Tuning a minibinder against a bacterial Cys-tRNA deacylase

Our target is the bacterial Cys-tRNA(Pro)/Cys-tRNA(Cys) deacylase, an editing enzyme that removes cysteine from transfer RNA. The site is a patch of leucine and methionine side chains on its strands, loops and helices, bordered by charged and polar residues.

The target sequence is: MTPAIDLLIKANIKHTIHEYQHEASAQAYGIEAATKLNLDTRLVFKTLVAKLDSGKLVVAIIPVEEKLNMKALAKVAGVKKAAMASSQEVERSTGYVLGGVSPLGQKRPLLTYIDTSAEQLDQLYVSGGKRGLDIELTPSALLKLTRAQFAPLIA

We start from this helical minibinder of 84 residues: SEERVKRMRENVEEFMGEIKEVRGKEIVKKFKAVKDGKERKKLLEATVLDLFNLYLMYYGGSPTAEELKEIKELIRKRLKELVS

Backbone model:
Amino acid sequence: MTPAIDLLIKANIKHTIHEYQHEASAQAYGIEAATKLNLDTRLVFKTLVAKLDSGKLVVAIIPVEEKLNMKALAKVAGVKKAAMASSQEVERSTGYVLGGVSPLGQKRPLLTYIDTSAEQLDQLYVSGGKRGLDIELTPSALLKLTRAQFAPLIA
Amino acid sequence: SEERVKRMRENVEEFMGEIKEVRGKEIVKKFKAVKDGKERKKLLEATVLDLFNLYLMYYGGSPTAEELKEIKELIRKRLKELVS
């Protein structure tokens, strides 16, 4: 059990758990998940942590094939600049290891943004908190559980 | 294709430029603290892997096996220049 799955069970949120055999040598983790689960990559989302120029950390949830647009993130966050968080900052703030970061059950409650491409989906997939573990749920459930807002993050 | 490879290289250069700007002083300081050649080589490879993983997380694009290899080599090259 991971903190993400514990949260879903405690909140009685409808979800489906997907497991796959991850390769220790795999390097594009979200793409591996989509391939192994035979999913359209547009349905599979990665969870990134960015650092705002204020020093504040925020979470961005975007499709696995896409690049996070730091200027777009800064704009929605109301700051001038955002940058990648360090591996240490990500692991300490979320309680997860890189490659298995879930938006659910994070150690600290961070402001969270979900890319607008999620709004139209019936279901999406996010990490369940470790490699080889993905969670399928609705965009509305994800939004509610993370207290996120939708925003354009990939343009 | 040639355009795909050109964009990949531009992305890696952009990434390493941001790393230099945001974390460059920290990285250089860490390498200066290591005097032993074997330990310095271990630090270099560990740092390359950390940066490579950060690149893959943030930049996406579904790189091929050959592109992954080139991305890592470009990161290694720029890191060596930074810490030399």
């Amino acid at each position: 059990m991971t903190p993400a799955i514990d949260l879903l069970i405690k909140a009685n949120i409808k979800h489906t758990i997907h497991e796959y055999q991850h390769e220790a040598s795999a390097q594009a983790y979200g793409i591996e998940a989509a391939t192994k689960l035979n999913l359209d990559t547009r349905l599979v989302f990665k969870t990134l942590v960015a650092k705002l120029d204020s020093g504040k950390l925020v979470v961005a949830i975007i499709p696995v094939e896409e690049k996070l647009n730091m200027k777009a993130l800064a704009k929605v966050a109301g700051v001038k600049k955002a940058a990648m968080a360090s591996s240490q900052e990500v692991e300490r703030s979320t309680g997860y290891v890189l490659g298995g970061v879930s938006p659910l059950g994070q150690k600290r409650p961070l402001l969270t943004y979900i890319d607008t491409s999620a709004e139209q989906l019936d279901q999406l997939y996010v990490s369940g908190g470790k490699r080889g573990l993905d969670i399928e749920l609705t965009p509305s459930a994800l939004l509610k559980l993370t207290r996120a807002q939708f925003a354009p993050l990939i343009a | 294709s040639e355009e795909r490879v050109k964009r990949m290289r531009e992305n890696v250069e952009e990434f390493m430029g941001e790393i230099k700007e945001v974390r460059g002083k920290e990285i250089v300081k860490k390498f200066k603290a290591v005097k032993d050649g074997k330990e310095r080589k271990k630090l270099l490879e560990a740092t390359v892997l950390d940066l490579f993983n950060l690149y893959l997380m943030y930049y996406g694009g579904s790189p091929t096996a050959e592109e992954l290899k080139e991305i890592k080599e470009l990161i290694r090259k720029r890191l060596k220049e930074l810490v030399s």

Every structure and outcome here is a computational prediction, and none has been checked by experiment.

At the start, the binder's first helix lays Phe15 and Glu18 against target Met84, while its Glu14 and Glu21 form salt bridges with target Lys67 and Lys81. At the end of its second helix, Met57 and Tyr58 reach into the hydrophobic patch around target Leu48. Each candidate is made from the running best and compared with it, beginning with this design.

The first candidate carries p.Phe52Asp and p.Leu56Phe, and the modelled interaction stays about the same. Both positions are on the second helix, against target Gln27. The aspartate adds a hydrogen bond to that glutamine, and the phenylalanine extends to target Ala28. Extra contacts at this loop bring no evident benefit, and we keep the starting design.

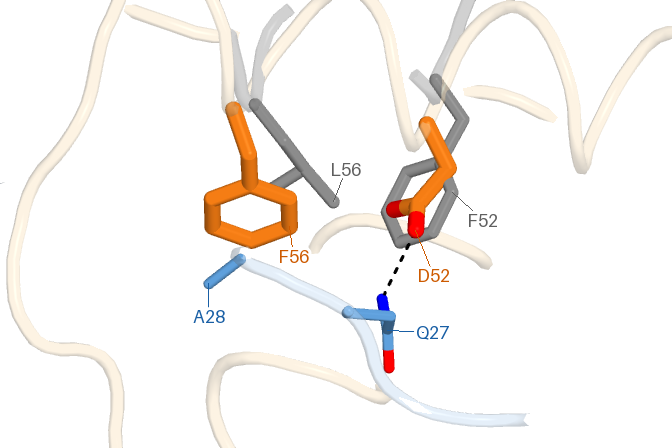
Here are p.Leu56Phe and p.Phe52Asp by target Gln27 and Ala28, with old side chains gray, new ones orange and target residues blue. Throughout, dashed lines are the polar contacts of just the one model drawn; the description keeps to bonds found in a majority of the models.

Next come p.Glu45Asp and p.Met57Tyr, which give a large predicted gain. Binder position 45 has no lasting contact in either form. At binder position 57, methionine touches target Leu48 and Leu98; tyrosine also reaches Thr47, Val90 and Val101 and hydrogen bonds to the target backbone at Thr47 and Val49. A ring tipped with a hydroxyl plausibly suits a greasy recess with exposed backbone, though the pairing prevents us from crediting it alone. Binder Asp50 also gains a hydrogen bond to target Ser87. Both mutations are carried forward.

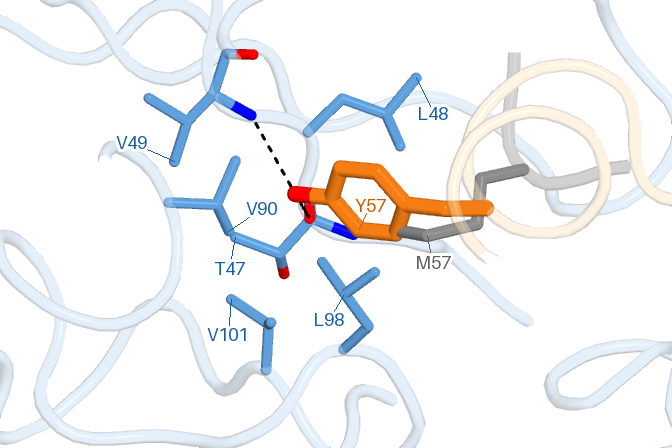
The mutation p.Met57Tyr is shown among target Thr47, Leu48, Val49, Val90, Leu98 and Val101.

With p.Tyr57Leu and p.Gly60Ser, the modelled interaction gets much weaker. Of the tyrosine's partners, leucine keeps only target Leu98, and neighbouring binder Tyr58 loses a hydrogen bond to the backbone of target Ala85. The serine, in the loop after the second helix, adds a hydrogen bond to the backbone of target Glu65, apparently too little to compensate in this setting. The running best stands.

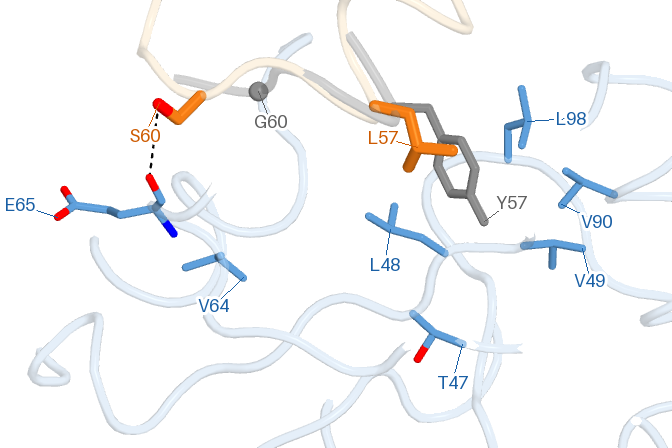
This view shows p.Tyr57Leu and p.Gly60Ser with target Thr47, Leu48, Glu65 and Leu98.

Combining p.Tyr58Lys with p.Gly60Ser makes the modelled interaction stronger. Binder Tyr58 lies against target Leu48 and Met84 and hydrogen bonds to the target backbone at Val49 and Ala85. Lysine gives up those bonds and lies along target Leu68, Met70 and Met84, keeping the backbone hydrogen bond to target Lys46. Its long carbon stem may act as a flexible hydrophobic surface. The serine meets target Glu65, and the first helix picks up contacts with target Lys51, Met70 and Lys81. This pair joins the running best.

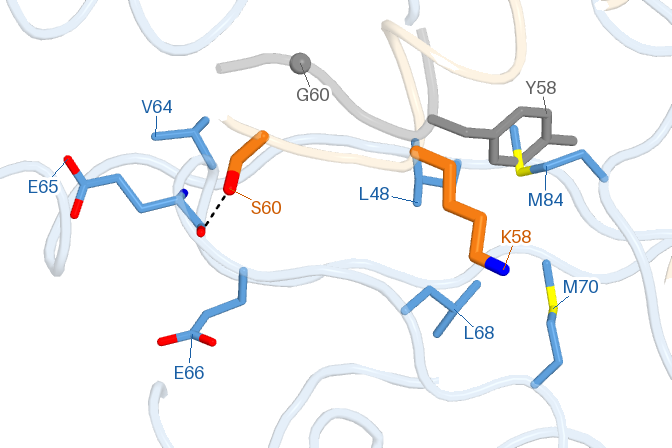
Target Leu48, Glu65, Leu68, Met70 and Met84 are drawn around p.Tyr58Lys and p.Gly60Ser.

Now take p.Ala46Glu, which leaves the prediction essentially unchanged. Neither side chain at this second-helix position engages the target, so the added charge has no obvious partner there. We keep alanine.

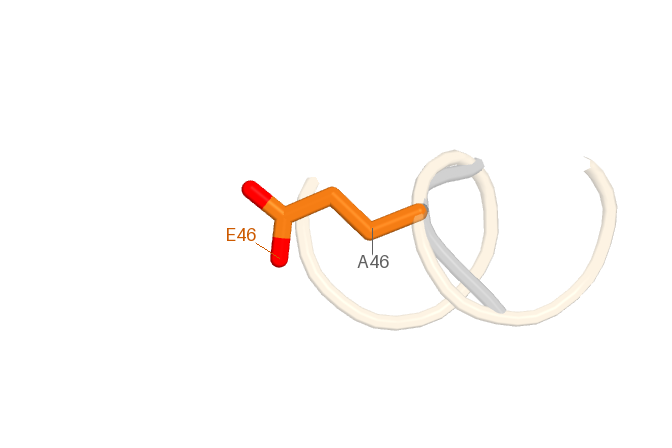
The mutation p.Ala46Glu appears with no target residue near enough to draw.

On the third helix, p.Arg76Glu brings neither a predicted gain nor a loss. Arginine and glutamate both lack a stable contact with the target, which probably explains why even a charge reversal passes unnoticed. Arginine stays.

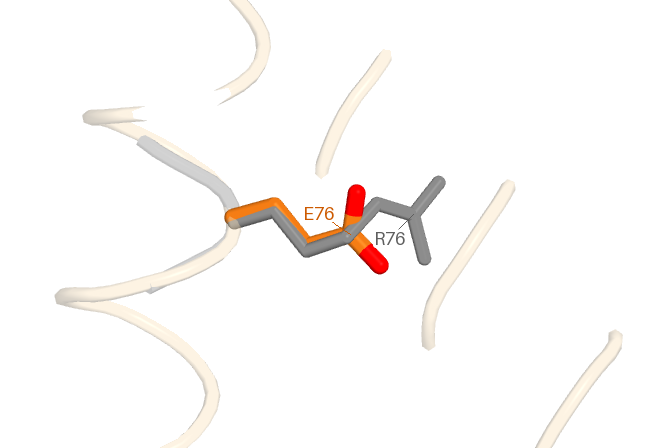
This is p.Arg76Glu, with no target residue in drawing range.

The candidate with p.Tyr59Trp and p.Leu68Arg comes out about level with the running best. In the binder's loop, tryptophan rests on target Lys67 just as tyrosine does. On its third helix, arginine drops the leucine's contact with target Gln27. Unless the effects cancel, neither ring size nor that contact matters much, and we retain neither mutation.

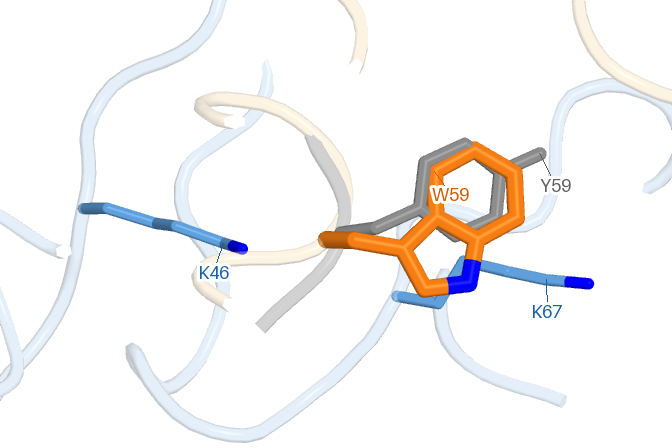
Here p.Tyr59Trp is drawn beside target Lys46 and Lys67.

Putting p.Asp50Tyr together with p.Tyr59Glu produces a large predicted loss. Binder Asp50, on the second helix, hydrogen bonds to both the backbone and the side chain of target Ser87, a job well suited to a compact carboxylate. Tyrosine merely leans on target Ser86 and Ser87. The new glutamate still touches target Lys67 but forms no salt bridge, and binder Tyr57 loses its backbone hydrogen bond to target Lys46. The missing bonds are a likely cause, though either mutation could contribute. Both are dropped.

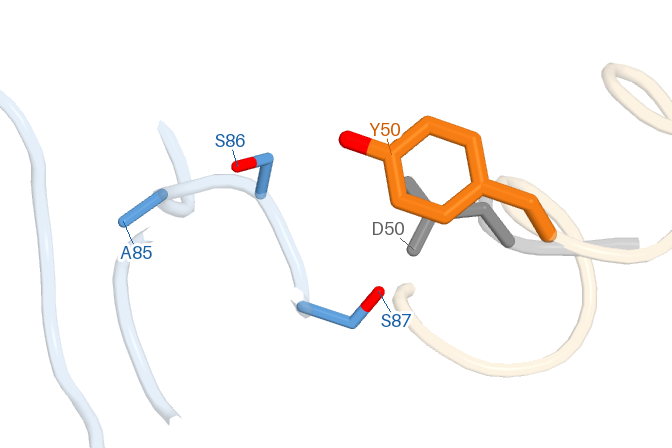
The close-up shows p.Asp50Tyr with target Ala85, Ser86 and Ser87.

On the first helix we have p.Arg23Met and p.Glu26Asp, and the modelled interaction gets weaker. Binder Arg23 hydrogen bonds to the backbone of target Met84, and binder Glu26 forms a salt bridge with target Lys51. Methionine touches that lysine but cannot donate the hydrogen bond, while the shorter aspartate loses the bridge. The bonds from binder Asp50 to target Ser87 vanish too, suggesting that the disturbance spreads to the second helix. We leave this pair behind.

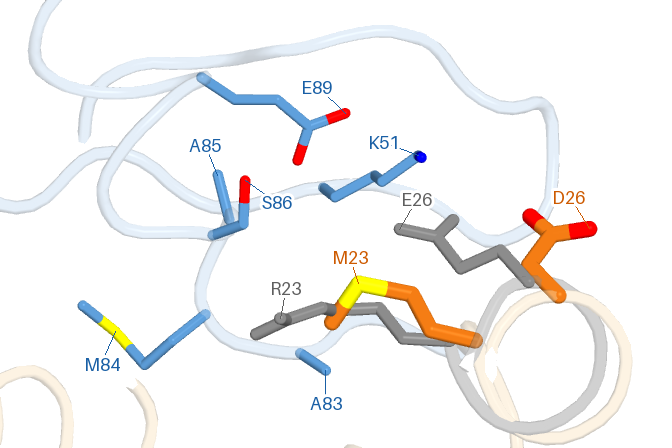
Target Lys51, Met84, Ser86 and Glu89 accompany p.Arg23Met and p.Glu26Asp.

The loop mutation p.Ser62Asn makes no appreciable difference to the prediction. Neither residue holds a contact with the target at this stage. Binder Leu54 newly touches target Ala85, without evident benefit, and serine remains.

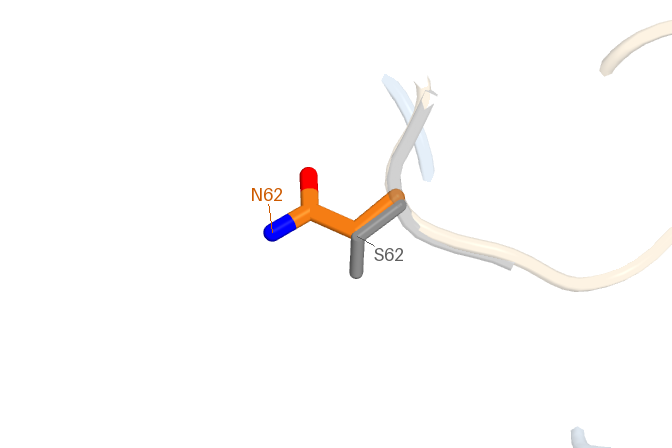
The mutation p.Ser62Asn is shown without target residues, as none lies close enough.

For p.Glu14Tyr with p.Arg23Leu, the predicted loss is large. Tyrosine gives up the salt bridge to target Lys67 and finds no replacement. Leucine stays against target Ser86 but cannot make the arginine's hydrogen bond to target Met84. The first helix also loses contacts with target Lys51, Met70 and Lys81, so the two charged side chains may help seat that helix. The running best keeps them.

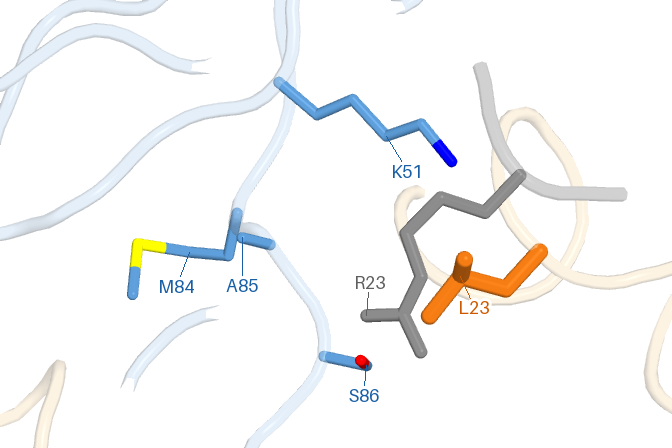
We see p.Arg23Leu near target Lys51, Met84, Ala85 and Ser86.

When the mutations are p.Arg23Asp and p.Ser60Val, the modelled interaction becomes far weaker. Aspartate, short and opposite in charge, makes none of the arginine's contacts. Valine moves from the serine's partner, target Glu65, to target Ile31, Lys46 and Val64. Binder Glu26 loses its bridge to target Lys51, and binder Tyr57 its backbone bond to target Lys46. With both regions disturbed we cannot divide the blame, and neither mutation is kept.

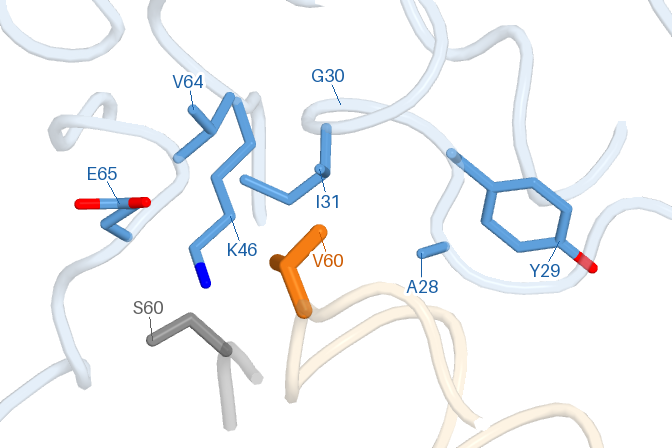
Here p.Ser60Val sits among target Ile31, Lys46, Val64 and Glu65.

With p.Arg7Lys, the modelled interaction holds steady. This swap early in the first helix preserves the positive charge, and neither side chain makes a persistent contact with the target. We stay with arginine.

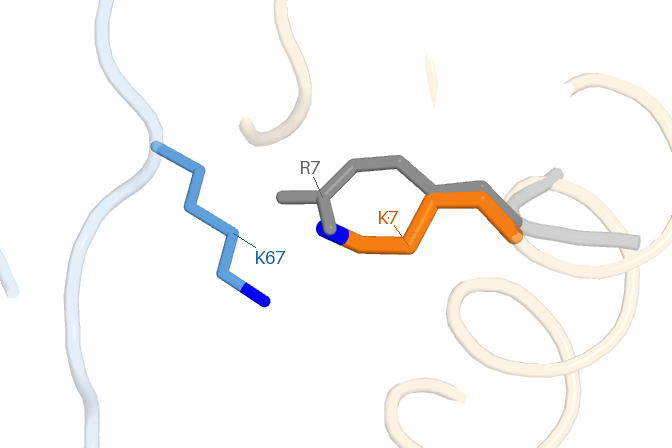
The view shows p.Arg7Lys and target Lys67.

The pair p.Leu54Phe and p.Tyr57Lys brings a large predicted loss. In the running best, binder Leu54 nestles against target Met84, Ser86 and Leu98, and binder Tyr57 against target Thr47, Leu48 and Leu98. The candidate cannot be placed reliably on the target, so we have no new contacts to read. Crowding by the ring, or a charge in hydrophobic surroundings, can only be a guess. Both mutations are discarded.

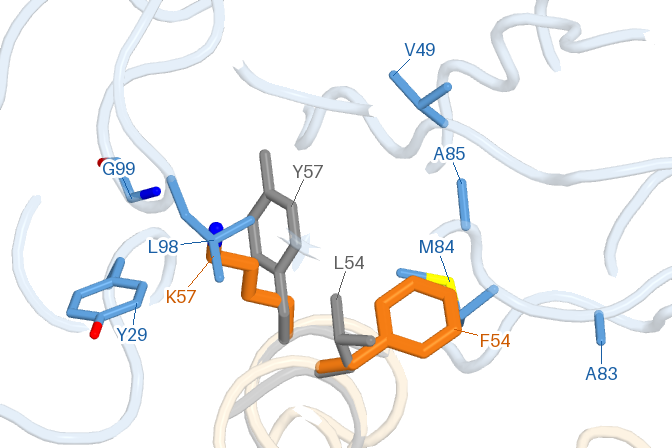
Laid onto the earlier design's pose, p.Tyr57Lys and p.Leu54Phe appear with target Tyr29, Val49, Met84 and Leu98.

Now consider p.Tyr57Leu alone: the modelled interaction gets stronger. Leucine keeps the backbone hydrogen bond to target Lys46 and the contact with target Leu98, while letting go of target Thr47 and Leu48. Binder Leu54 shifts from target Ser86 to Ala85. These contacts do not readily explain the gain, but the candidate becomes the running best.

Recall that the same mutation is part of a large predicted loss earlier on. That candidate differs from this one only in having tyrosine at binder position 58. Alongside binder Leu57 and Ser60, then, lysine is strongly favored over tyrosine, perhaps because the neighbouring side chains have to fit the patch together.

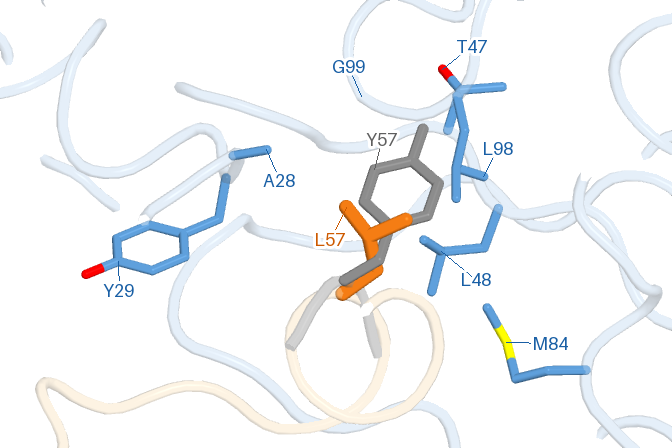
Target Thr47, Leu48, Met84 and Leu98 surround p.Tyr57Leu.

The mutation p.Phe15Met has little predicted effect. On the first helix, phenylalanine touches target Met84, whereas methionine settles on no partner, and binder Lys58 slips off target Leu68. Those contacts seem dispensable here, but with nothing gained we keep phenylalanine.

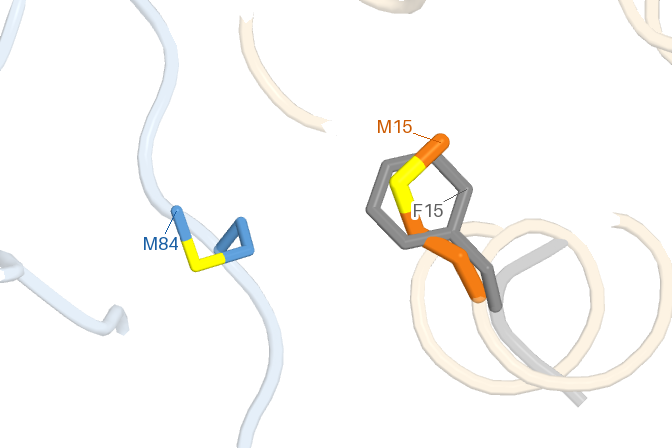
This close-up places p.Phe15Met beside target Met84.

Back in the loop, p.Ser60Ala leaves the modelled interaction about as strong as before. Serine in the running best hydrogen bonds to the backbone of target Glu65. Alanine loses that bond but touches target Glu65 and Glu66, while binder Lys58 gains a backbone-to-backbone bond with target Leu68. The hydroxyl appears replaceable, although serine stays in the design.

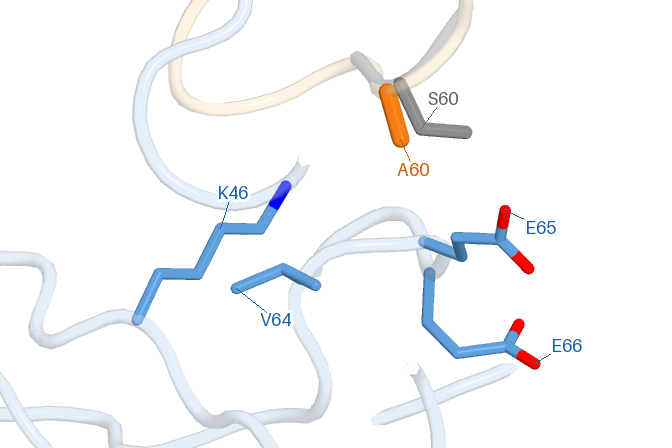
The mutation p.Ser60Ala is drawn with target Lys46, Val64, Glu65 and Glu66.

Reversing a charge with p.Lys58Glu gives no clear predicted change. Glutamate still lies on target Met70 and Met84, and trades the backbone bond to target Lys46 for one to target Leu68. It forms a salt bridge with target Lys67 as binder Glu14 loses its own, so one bridge may simply replace the other. A flexible stem seems to matter more here than the sign of the charge. Lysine is retained.

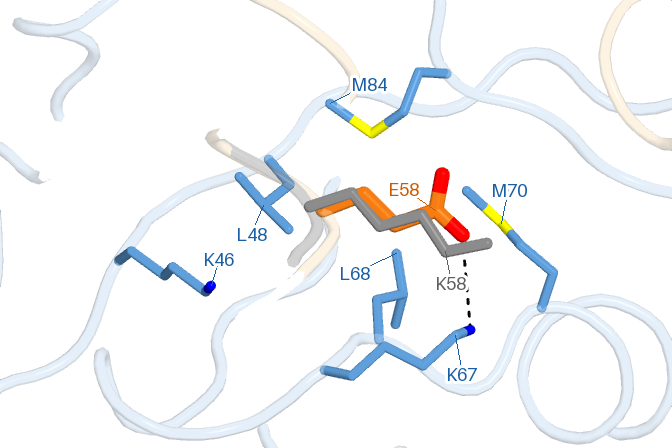
We see p.Lys58Glu among target Lys46, Lys67, Leu68, Met70 and Met84.

With p.Arg23Lys and p.Leu57Glu, we get a predicted loss. Lysine preserves the hydrogen bond to the backbone of target Met84, though it now rests on target Lys51 in place of Ser86. Glutamate keeps the leucine's contacts with target Lys46 and Leu98. So little changes that the contacts offer no clear explanation; a carboxylate may be costly beside a hydrophobic residue, or lysine may be an imperfect substitute for arginine. Neither is adopted.

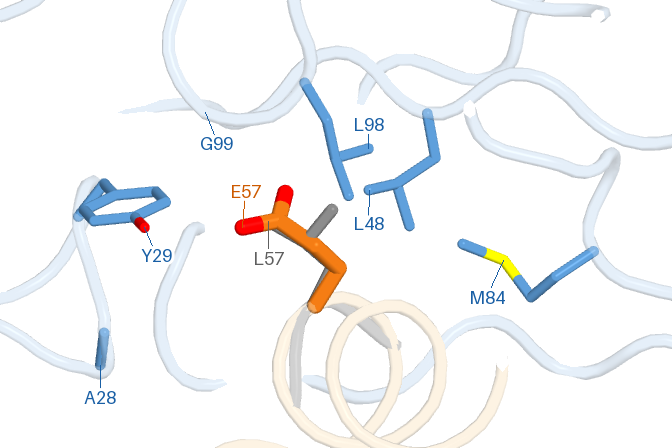
Here p.Leu57Glu appears with target Tyr29, Leu48, Met84 and Leu98.

The overall best is therefore the candidate made by p.Tyr57Leu alone. Relative to the start it carries p.Glu45Asp, p.Met57Leu, p.Tyr58Lys and p.Gly60Ser. Its modelled interaction is much stronger than the starting design's, and its interface is predicted with confidence.

Its sequence is: SEERVKRMRENVEEFMGEIKEVRGKEIVKKFKAVKDGKERKKLLDATVLDLFNLYLLKYSGSPTAEELKEIKELIRKRLKELVS

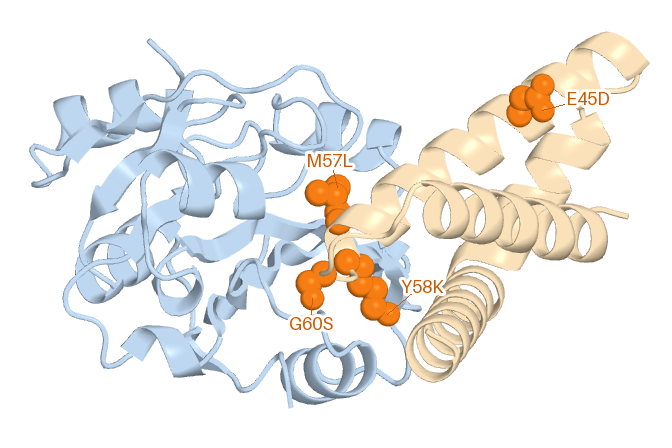
The whole final complex has the target in pale blue and the binder in pale orange, with side chains that differ from the start as orange spheres.

So what does this target want? At the centre, the predictions favor leucines at binder positions 54 and 57 against target Leu98, with the binder backbone hydrogen bonding to target Lys46. Beside them they favor a flexible side chain at binder position 58, lysine or glutamate, lying across target Met70 and Met84. Binder positions 57 and 58 are best chosen together, since tyrosine at 58 fares well beside tyrosine and poorly beside leucine. In the binder's loop, either tyrosine or tryptophan serves at 59, and a small serine or alanine at 60.

Around that centre, the predictions favor keeping the polar links: binder Arg23 to the backbone of target Met84, binder Asp50 to target Ser87, and binder Glu14 and Glu26 to target Lys67 and Lys51. They disfavor candidates that replace these residues, put a charge at binder position 57, or carry phenylalanine at 54, glutamate at 59 or valine at 60, though all of those warnings rest on paired mutations. Changes confined to positions that do not touch the target leave the modelled interaction about where it is.